The target is a nuclear transport factor 2 family protein from a Euryarchaeota archaeon.

Target sequence: MGSTGGSAPLRAEEVVRRFYDFLARGRLVDALNLFTTDARLRDASGRESAGIRAITSSLLTYRVPQDIAVEEMEPEDGEIRATIRSPGGRSVGRFSVARGRIKSLRMERA

Starting minibinder: GITTYPNVTLFRDGPNAIVAYIPTDINPLGNEEVDVERVLARAKPSVRRVVARLRAEGFRPKVAIRMRDEDGELFHLVVFRRPPAR

Structure prediction before any mutation:
């Protein structure tokens, strides 16, 4: 069997890159589809959203700057820590990714 | 604040944003953006009445997502926004 059935899960770093690229391009639904349905999100204000319904509401009402850029990505204790640059400064996103999908994301102000 | 009407629940997110949850029986394969005006035009009369009230308050529909939530329930999530007061 030389076929790779369906597609292989994306690597964690690629998932994080796609997430921010989708946000920067205004492709919010594509960014949402990177999450598992039972994922958890903690935004920069400390608000927690459990499950894709709450995450969708949070991301749709949150104004994401269109000029964000990933400055660094580092593996950290089984997570990916991404440093994000924007005109207002730097921030950090901590991603737990499994099998190509985001299980949790914690956003922090730098 | 949460306000429940027949066939629609509203979640107010500050003075200028409202998220509407409108149940549907359409089952998407993944989350999908849909034509918000078409969703609202095809909505039940009770939902259209609520939307008319929101428009009278200055809110305009901006985006609609058709989705299945973590409990398997199907809905359109619609974001309404209005400009801030001067």
């Amino acid at each position: 069997m030389g076929s790779t059935g369906g597609s292989a899960p994306l690597r964690a770093e690629e998932v994080v890159r796609r997430f921010y690229d989708f946000l920067a391009r205004g492709r919010l639904v594509d960014a949402l589809n990177l999450f598992t349905t039972d994922a958890r999100l903690r935004d920069a204000s400390g608000r927690e959203s459990a499950g894709i319904r709450a995450i969708t509401s949070s991301l749709l009402t949150y104004r994401v700057p269109q000029d964000i850029a990933v400055e660094e990505m580092e593996p950290e204790d089984g997570e990916i820590r991404a440093t994000i640059r924007s005109p207002g400064g730097r921030s950090v996103g901590r991603f737990s990714v499994a099998r190509g999908r985001i299980k949790s994301l914690r956003m922090e102000r730098a | 604040g949460i306000t429940t009407y027949p066939n629609v629940t509203l979640f107010r997110d500050g003075p200028n944003a409202i998220v509407a949850y409108i149940p549907t029986d359409i089952n998407p394969l993944g989350n999908e953006e849909v034509d918000v005006e078409r969703v609202l035009a095809r909505a039940k009369p009770s939902v259209r009445r609520v939307v008319a009230r929101l428009r009278a308050e200055g809110f305009r529909p901006k985006v609609a997502i058709r989705m299945r939530d973590e409990d398997g329930e199907l809905f359109h999530l619609v974001v309404f926004r209005r400009p801030p007061a001067r």

All the structures and changes in binding described here come from prediction, not measurement.

The first step is E32I, at a binder loop glutamate that only grazes the target's V29. The modelled interaction stays about the same. Isoleucine makes no more of V29 than glutamate does, and although binder E70 gains a hydrogen bond to the backbone of target I52, the starting design stays in place.

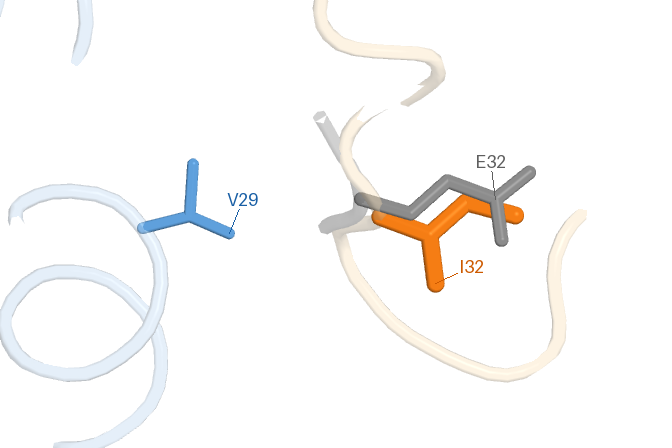
E32I beside target V29, with the old side chain gray, the new one orange and target residues blue. Only one of the repeated predictions is pictured each time, with dashes for its possible hydrogen bonds; a bond that most other predictions lack is treated as absent in the text.

E70D shortens a loop glutamate that rests on the target's G51. This variant is expected to be a weaker binder and is set aside. It cannot be placed reliably on the target, so the structural cause remains open.

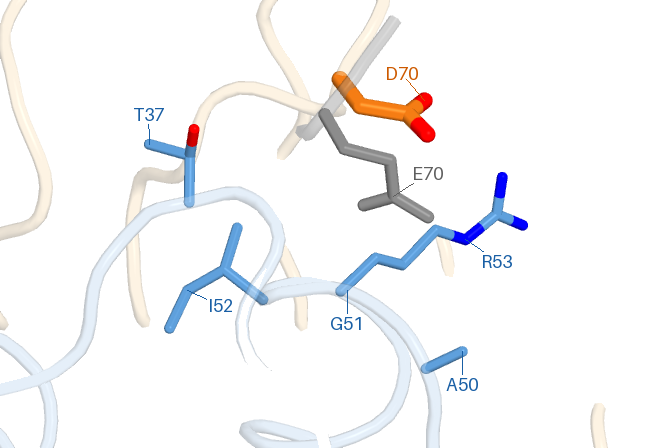
E70D, laid onto the earlier design's pose, near target G51, I52 and R53.

On the binder's second strand, D13M replaces an aspartate that forms a salt bridge with target R47 and both touches and hydrogen-bonds to target T61. The modelled interaction gets stronger, making this the best design so far. Methionine lies across the target's S57, T61 and Y62, with a backbone hydrogen bond to Y62, and binder E70 gains one to the backbone of target I52. The broader packing probably outweighs the lost polar contacts.

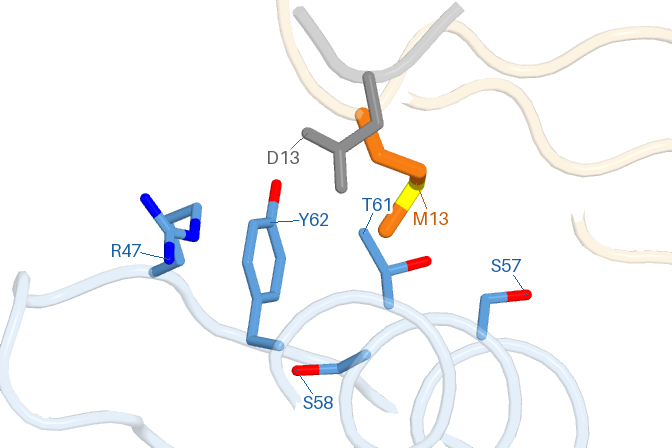
D13M among target R47, S57, T61 and Y62.

With M13 in place, E70L removes a glutamate that sits on target G51 and hydrogen-bonds to the backbone of I52 and R53. The result is expected to be a much weaker binder and is dropped. Leucine touches target T37 instead. Its side chain cannot accept hydrogen bonds, which may be what costs it in this version of the binder.

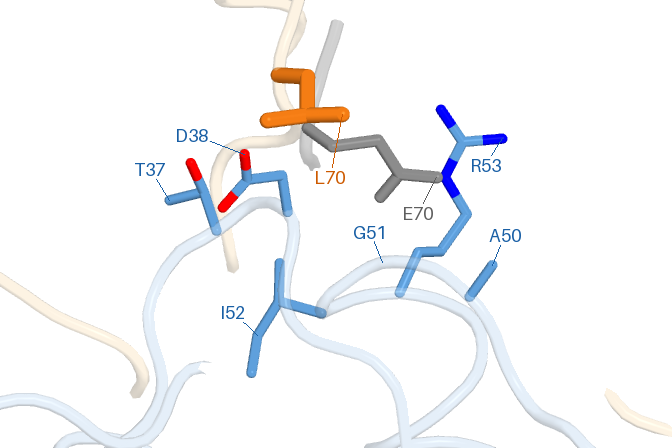
E70L near target T37, G51, I52 and R53.

E33V alters a loop glutamate that just brushes target V29. Here the modelled interaction gets much weaker, so E33 stays. Valine actually packs more closely against V29, which does not explain the drop. Binder E70 loses its bond to the backbone of target I52, and a beta-branched residue may suit the loop poorly.

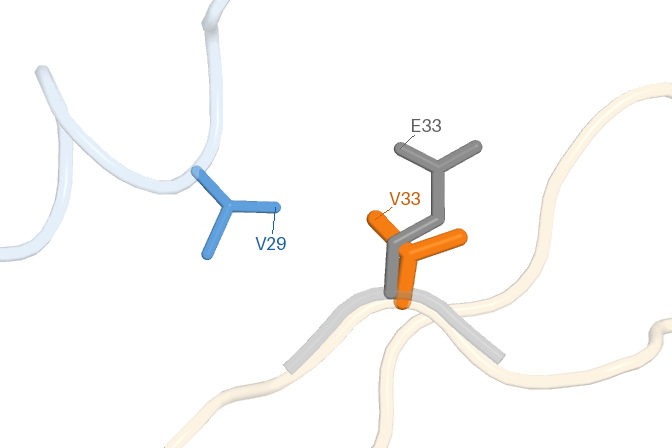
E33V next to target V29.

Next comes F11E, at a second-strand phenylalanine with no consistent target contact. The modelled interaction becomes much stronger, and E11 joins M13 in the best design so far. The glutamate has no stable partner on the target either, so direct contacts cannot account for the gain.

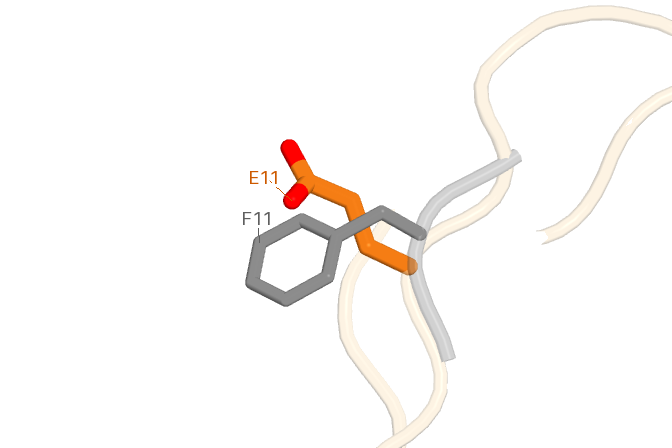
F11E, with no target residue close enough to be drawn.

M13E puts an acid where methionine covers target S57, T61 and Y62. A much weaker binder is expected, and methionine is retained. Glutamate touches T61 and hydrogen-bonds to Y62 but no longer packs against S57 or Y62. Binder Y21 also loses its hydrogen bond to target S57, and binder E70 its contact with target T37. With both acids faring worse than methionine, this patch seems to prefer nonpolar coverage.

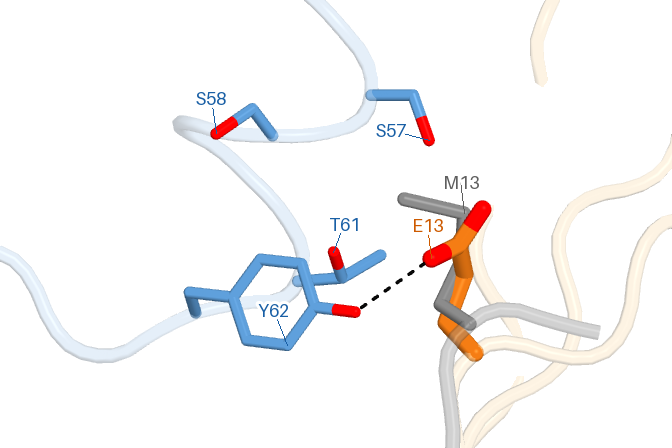
M13E among target S57, S58, T61 and Y62.

L77F enlarges a fifth-strand leucine lying against target T56 and S57. The modelled interaction weakens sharply, and the mutation is discarded. The ring additionally reaches target L60, and binder I65 picks up target V29, but the binder's M13, M67 and E70 lose their respective backbone bond to Y62, packing against I52 and contact with T37 on the target. The extra bulk probably disturbs the fit around it.

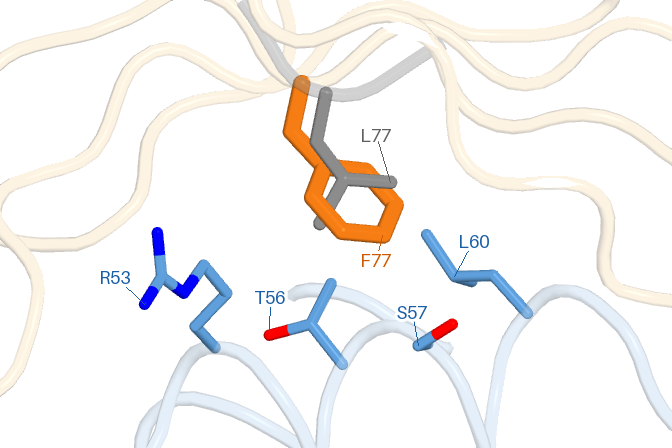
L77F against target R53, T56, S57 and L60.

On the third strand, V19A trims a valine in contact with target S57. The trimmed design is expected to be a weaker binder, so valine remains. Alanine hardly reaches S57 and likely leaves a small gap against the target helix.

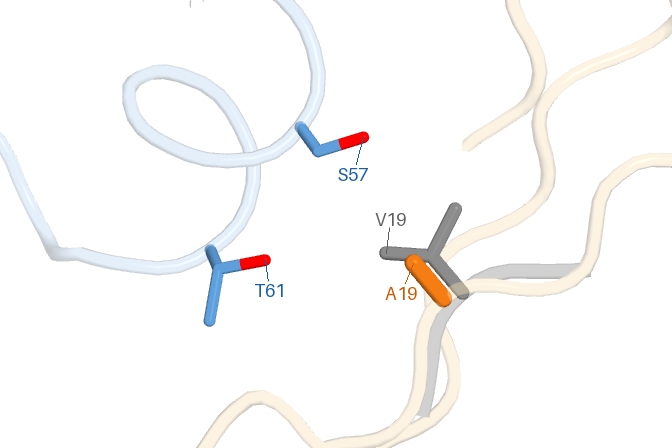
V19A near target S57 and T61.

E33Q returns to the loop glutamate that skims target V29. Predicted binding is essentially unchanged, and the mutation is not kept. Glutamine makes the same glancing contact. Since the charge appears dispensable, valine's earlier penalty more likely reflects its shape or nonpolar character.

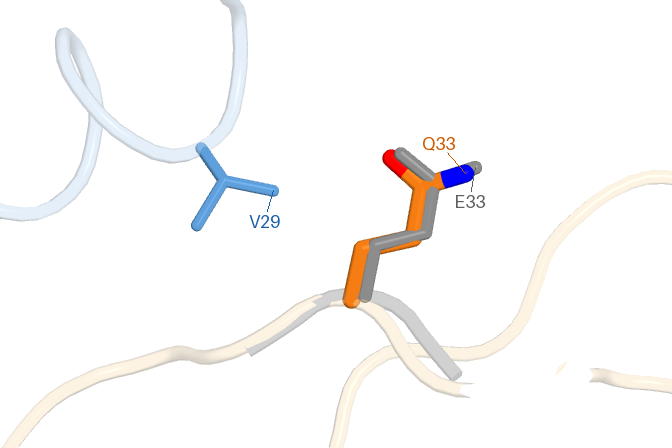
E33Q next to target V29.

R81S removes a fifth-strand arginine that leans on target T61 and hydrogen-bonds to the backbone of L60 and T61. The modelled interaction holds about level, leaving the best design so far as it is. Serine makes no lasting target contact, which suggests that the arginine's bonds bring little net benefit.

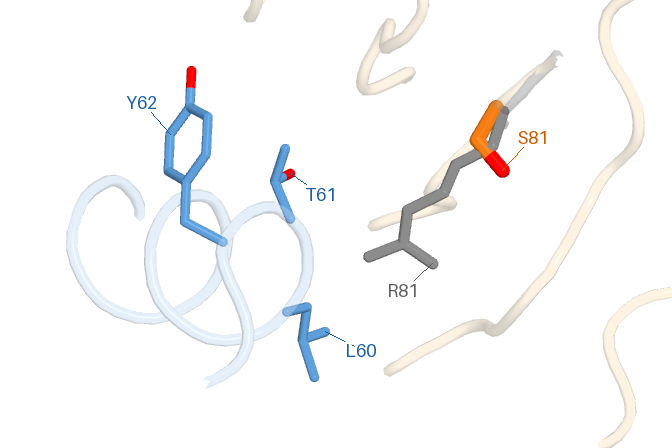
R81S near target L60, T61 and Y62.

R81E reverses the charge of that same arginine beside target L60 and T61. This variant is expected to bind about as well, and R81 stays. Glutamate finds a salt bridge with target R63, while binder V79 gains contact with target T61 and binder E70 loses target T37. The position apparently accommodates very different chemistries.

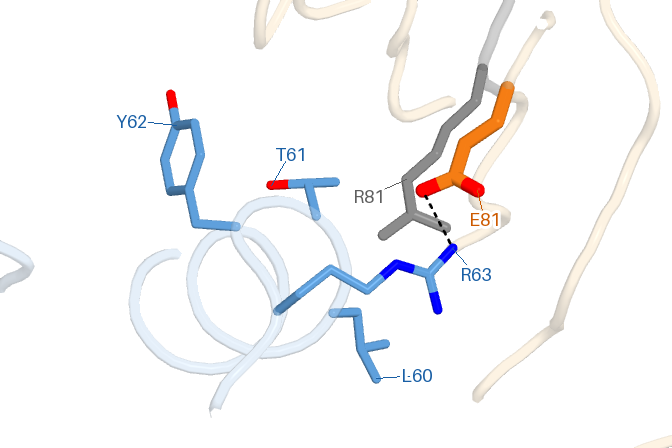
R81E near target L60, T61, Y62 and R63.

In the fourth strand, I65D swaps out an isoleucine packed against target L60. The modelled interaction gets far weaker, and the variant is left behind. No dependable bound arrangement emerges, but pressing a carboxylate against leucine would plausibly strip it of water without offering a polar partner.

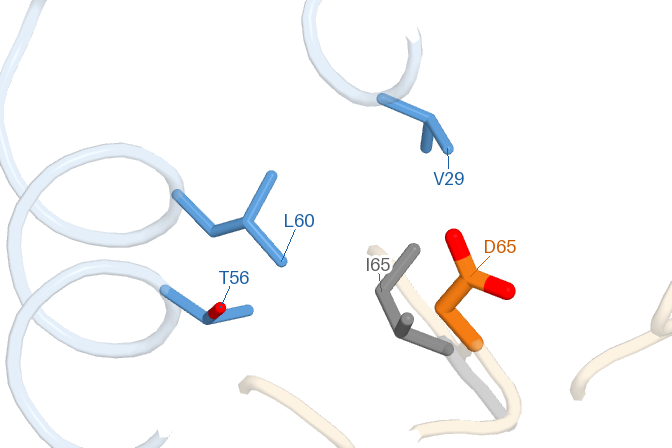
I65D, laid onto the earlier design's pose, near target V29, T56 and L60.

E73F changes a fifth-strand glutamate that has no regular contact with the target. Predicted binding barely moves, so E73 is retained. Binder V79 gains contact with target T61, but the new ring finds no steady partner, presumably why its hydrophobic surface adds nothing.

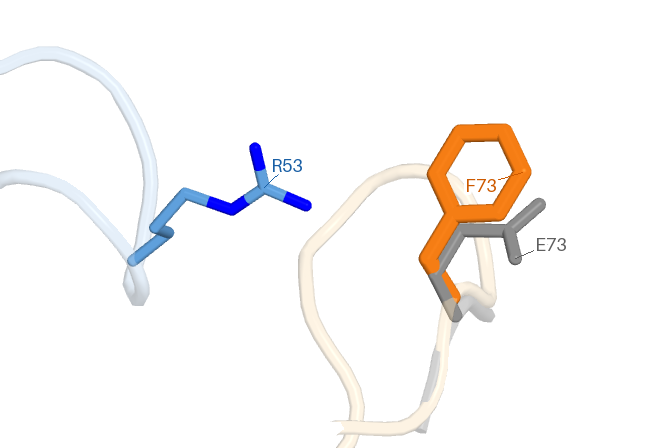
E73F with target R53.

N31L replaces a loop asparagine tied to target N33 by both backbone and side-chain hydrogen bonds. This design is expected to be a stronger binder, and L31 is carried forward with E11 and M13. Leucine keeps the backbone bond and settles against target L32, I52 and T56, while binder V79 gains target T61. Covering that largely nonpolar patch seems worth more than the lost hydrogen bond.

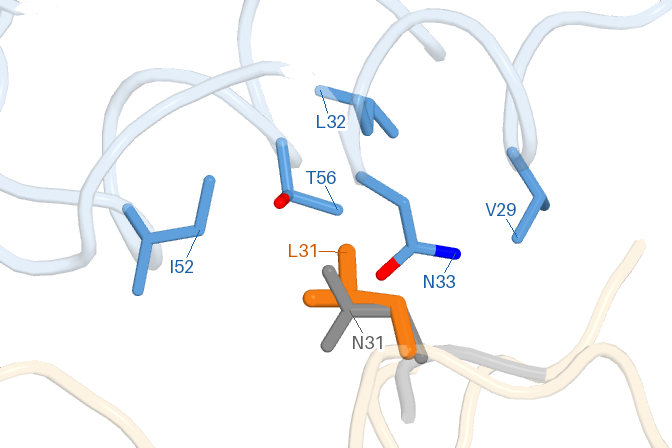
N31L among target L32, N33, I52 and T56.

I65V takes one carbon from the isoleucine, which now touches target V29 and L60. The modelled interaction is much the same, and I65 stays. Valine keeps L60 but lets go of V29; binder L31 adds packing against target N33, and binder V79 loses target T61. Set beside I65D, this suggests that nonpolar contact with L60 matters more than exact size.

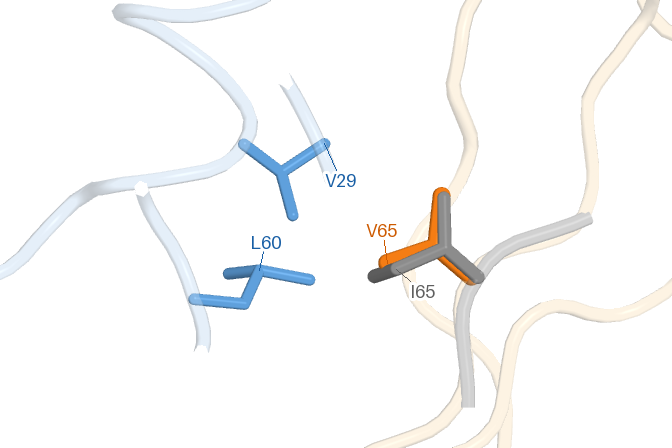
I65V against target V29 and L60.

E70L is now tried on the best design so far, where the glutamate still meets target G51 and the backbone of I52 and R53. This time the variant is expected to bind about equally well, and it is not adopted. Leucine again touches target T37. The binder has acquired F11E+N31L since the earlier attempt and may depend less on E70, though neither mutation can be singled out.

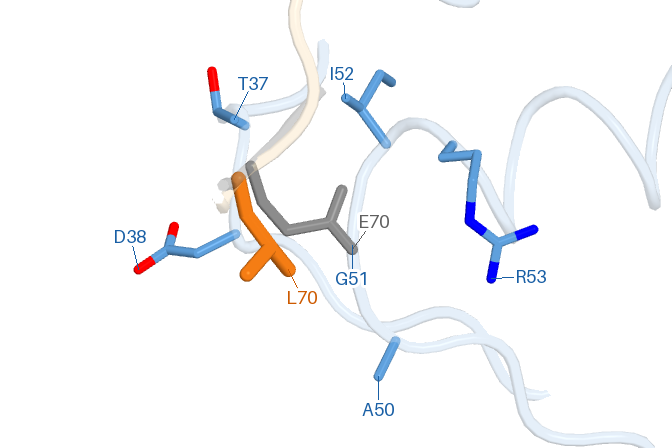
E70L in the binder carrying F11E+D13M+N31L, near target T37, G51, I52 and R53.

Y21F removes the hydroxyl from a third-strand tyrosine that lies against target R53 and hydrogen-bonds to target S57. There is no appreciable change in the modelled interaction, and tyrosine is kept. Phenylalanine preserves the R53 packing, so the hydrogen bond looks expendable.

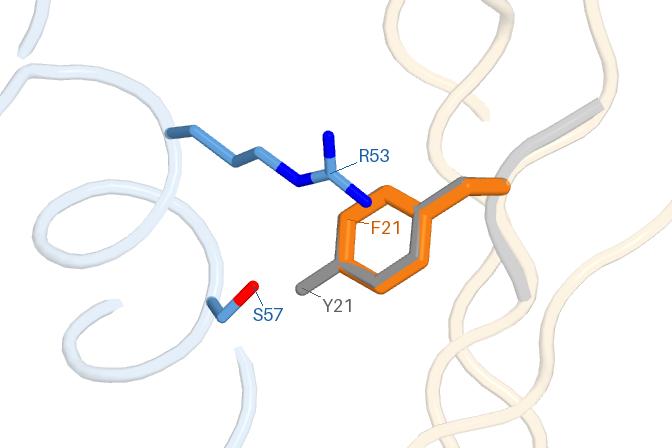
Y21F beside target R53 and S57.

E70R reverses the charge of the glutamate at target G51, I52 and R53. Predicted binding is about the same, so E70 remains. Arginine lies against target T37 and D38, close to the like-charged R40, and binder M67 loses contact with target I52. That all this is tolerated again suggests that this version of the binder relies little on E70.

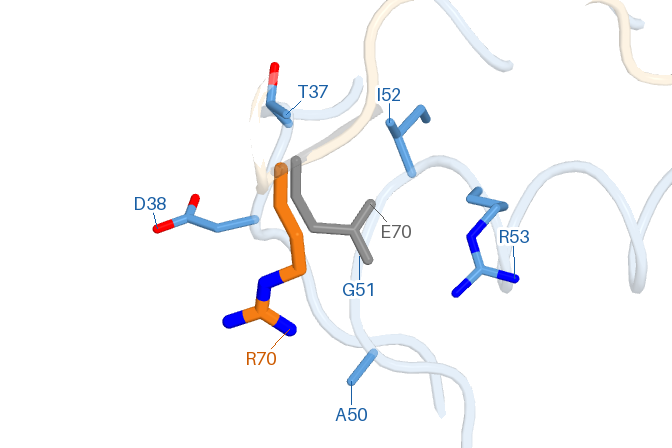
E70R near target T37, D38, G51, I52 and R53.

The best design overall carries F11E+D13M+N31L. Its interface is predicted with confidence, and it is expected to be a much stronger binder than the starting design.

Final sequence: GITTYPNVTLERMGPNAIVAYIPTDINPLGLEEVDVERVLARAKPSVRRVVARLRAEGFRPKVAIRMRDEDGELFHLVVFRRPPAR

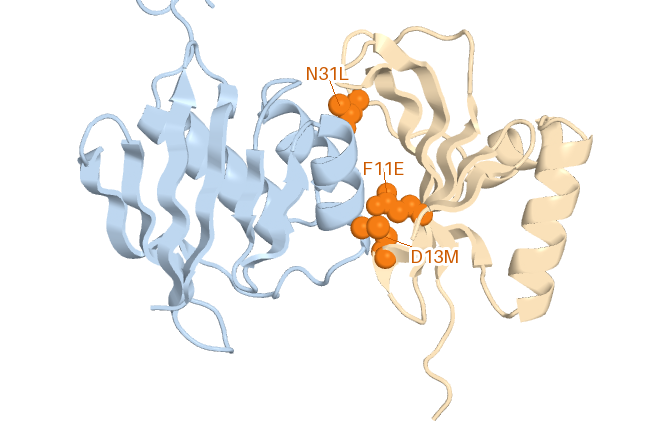
The final complex, with the target pale blue, the binder pale orange and the side chains of F11E+D13M+N31L as orange spheres.

The predictions favor a binder that covers the target's helices with well-fitted nonpolar side chains. That means methionine at binder position 13 across target S57, T61 and Y62, and leucine at 31 against target L32, I52 and T56, each supported by a backbone hydrogen bond. They also favor isoleucine or valine at 65 against target L60, leucine at 77 against T56, and valine over alanine at 19. The binder's aromatic ring at 21 packs against target R53, as do its M67, D69 and F75, although those three are never varied.

Glutamate is strongly preferred to phenylalanine at binder position 11, for reasons the contacts do not reveal. Positions 32, 73 and 81 tolerate the mutations tried, and glutamate is the safest choice at 70, where replacements are harmless only in the binder carrying all three retained mutations. The predictions argue against an acid at 13, aspartate at 65, valine at 33 and the added bulk of phenylalanine at 77.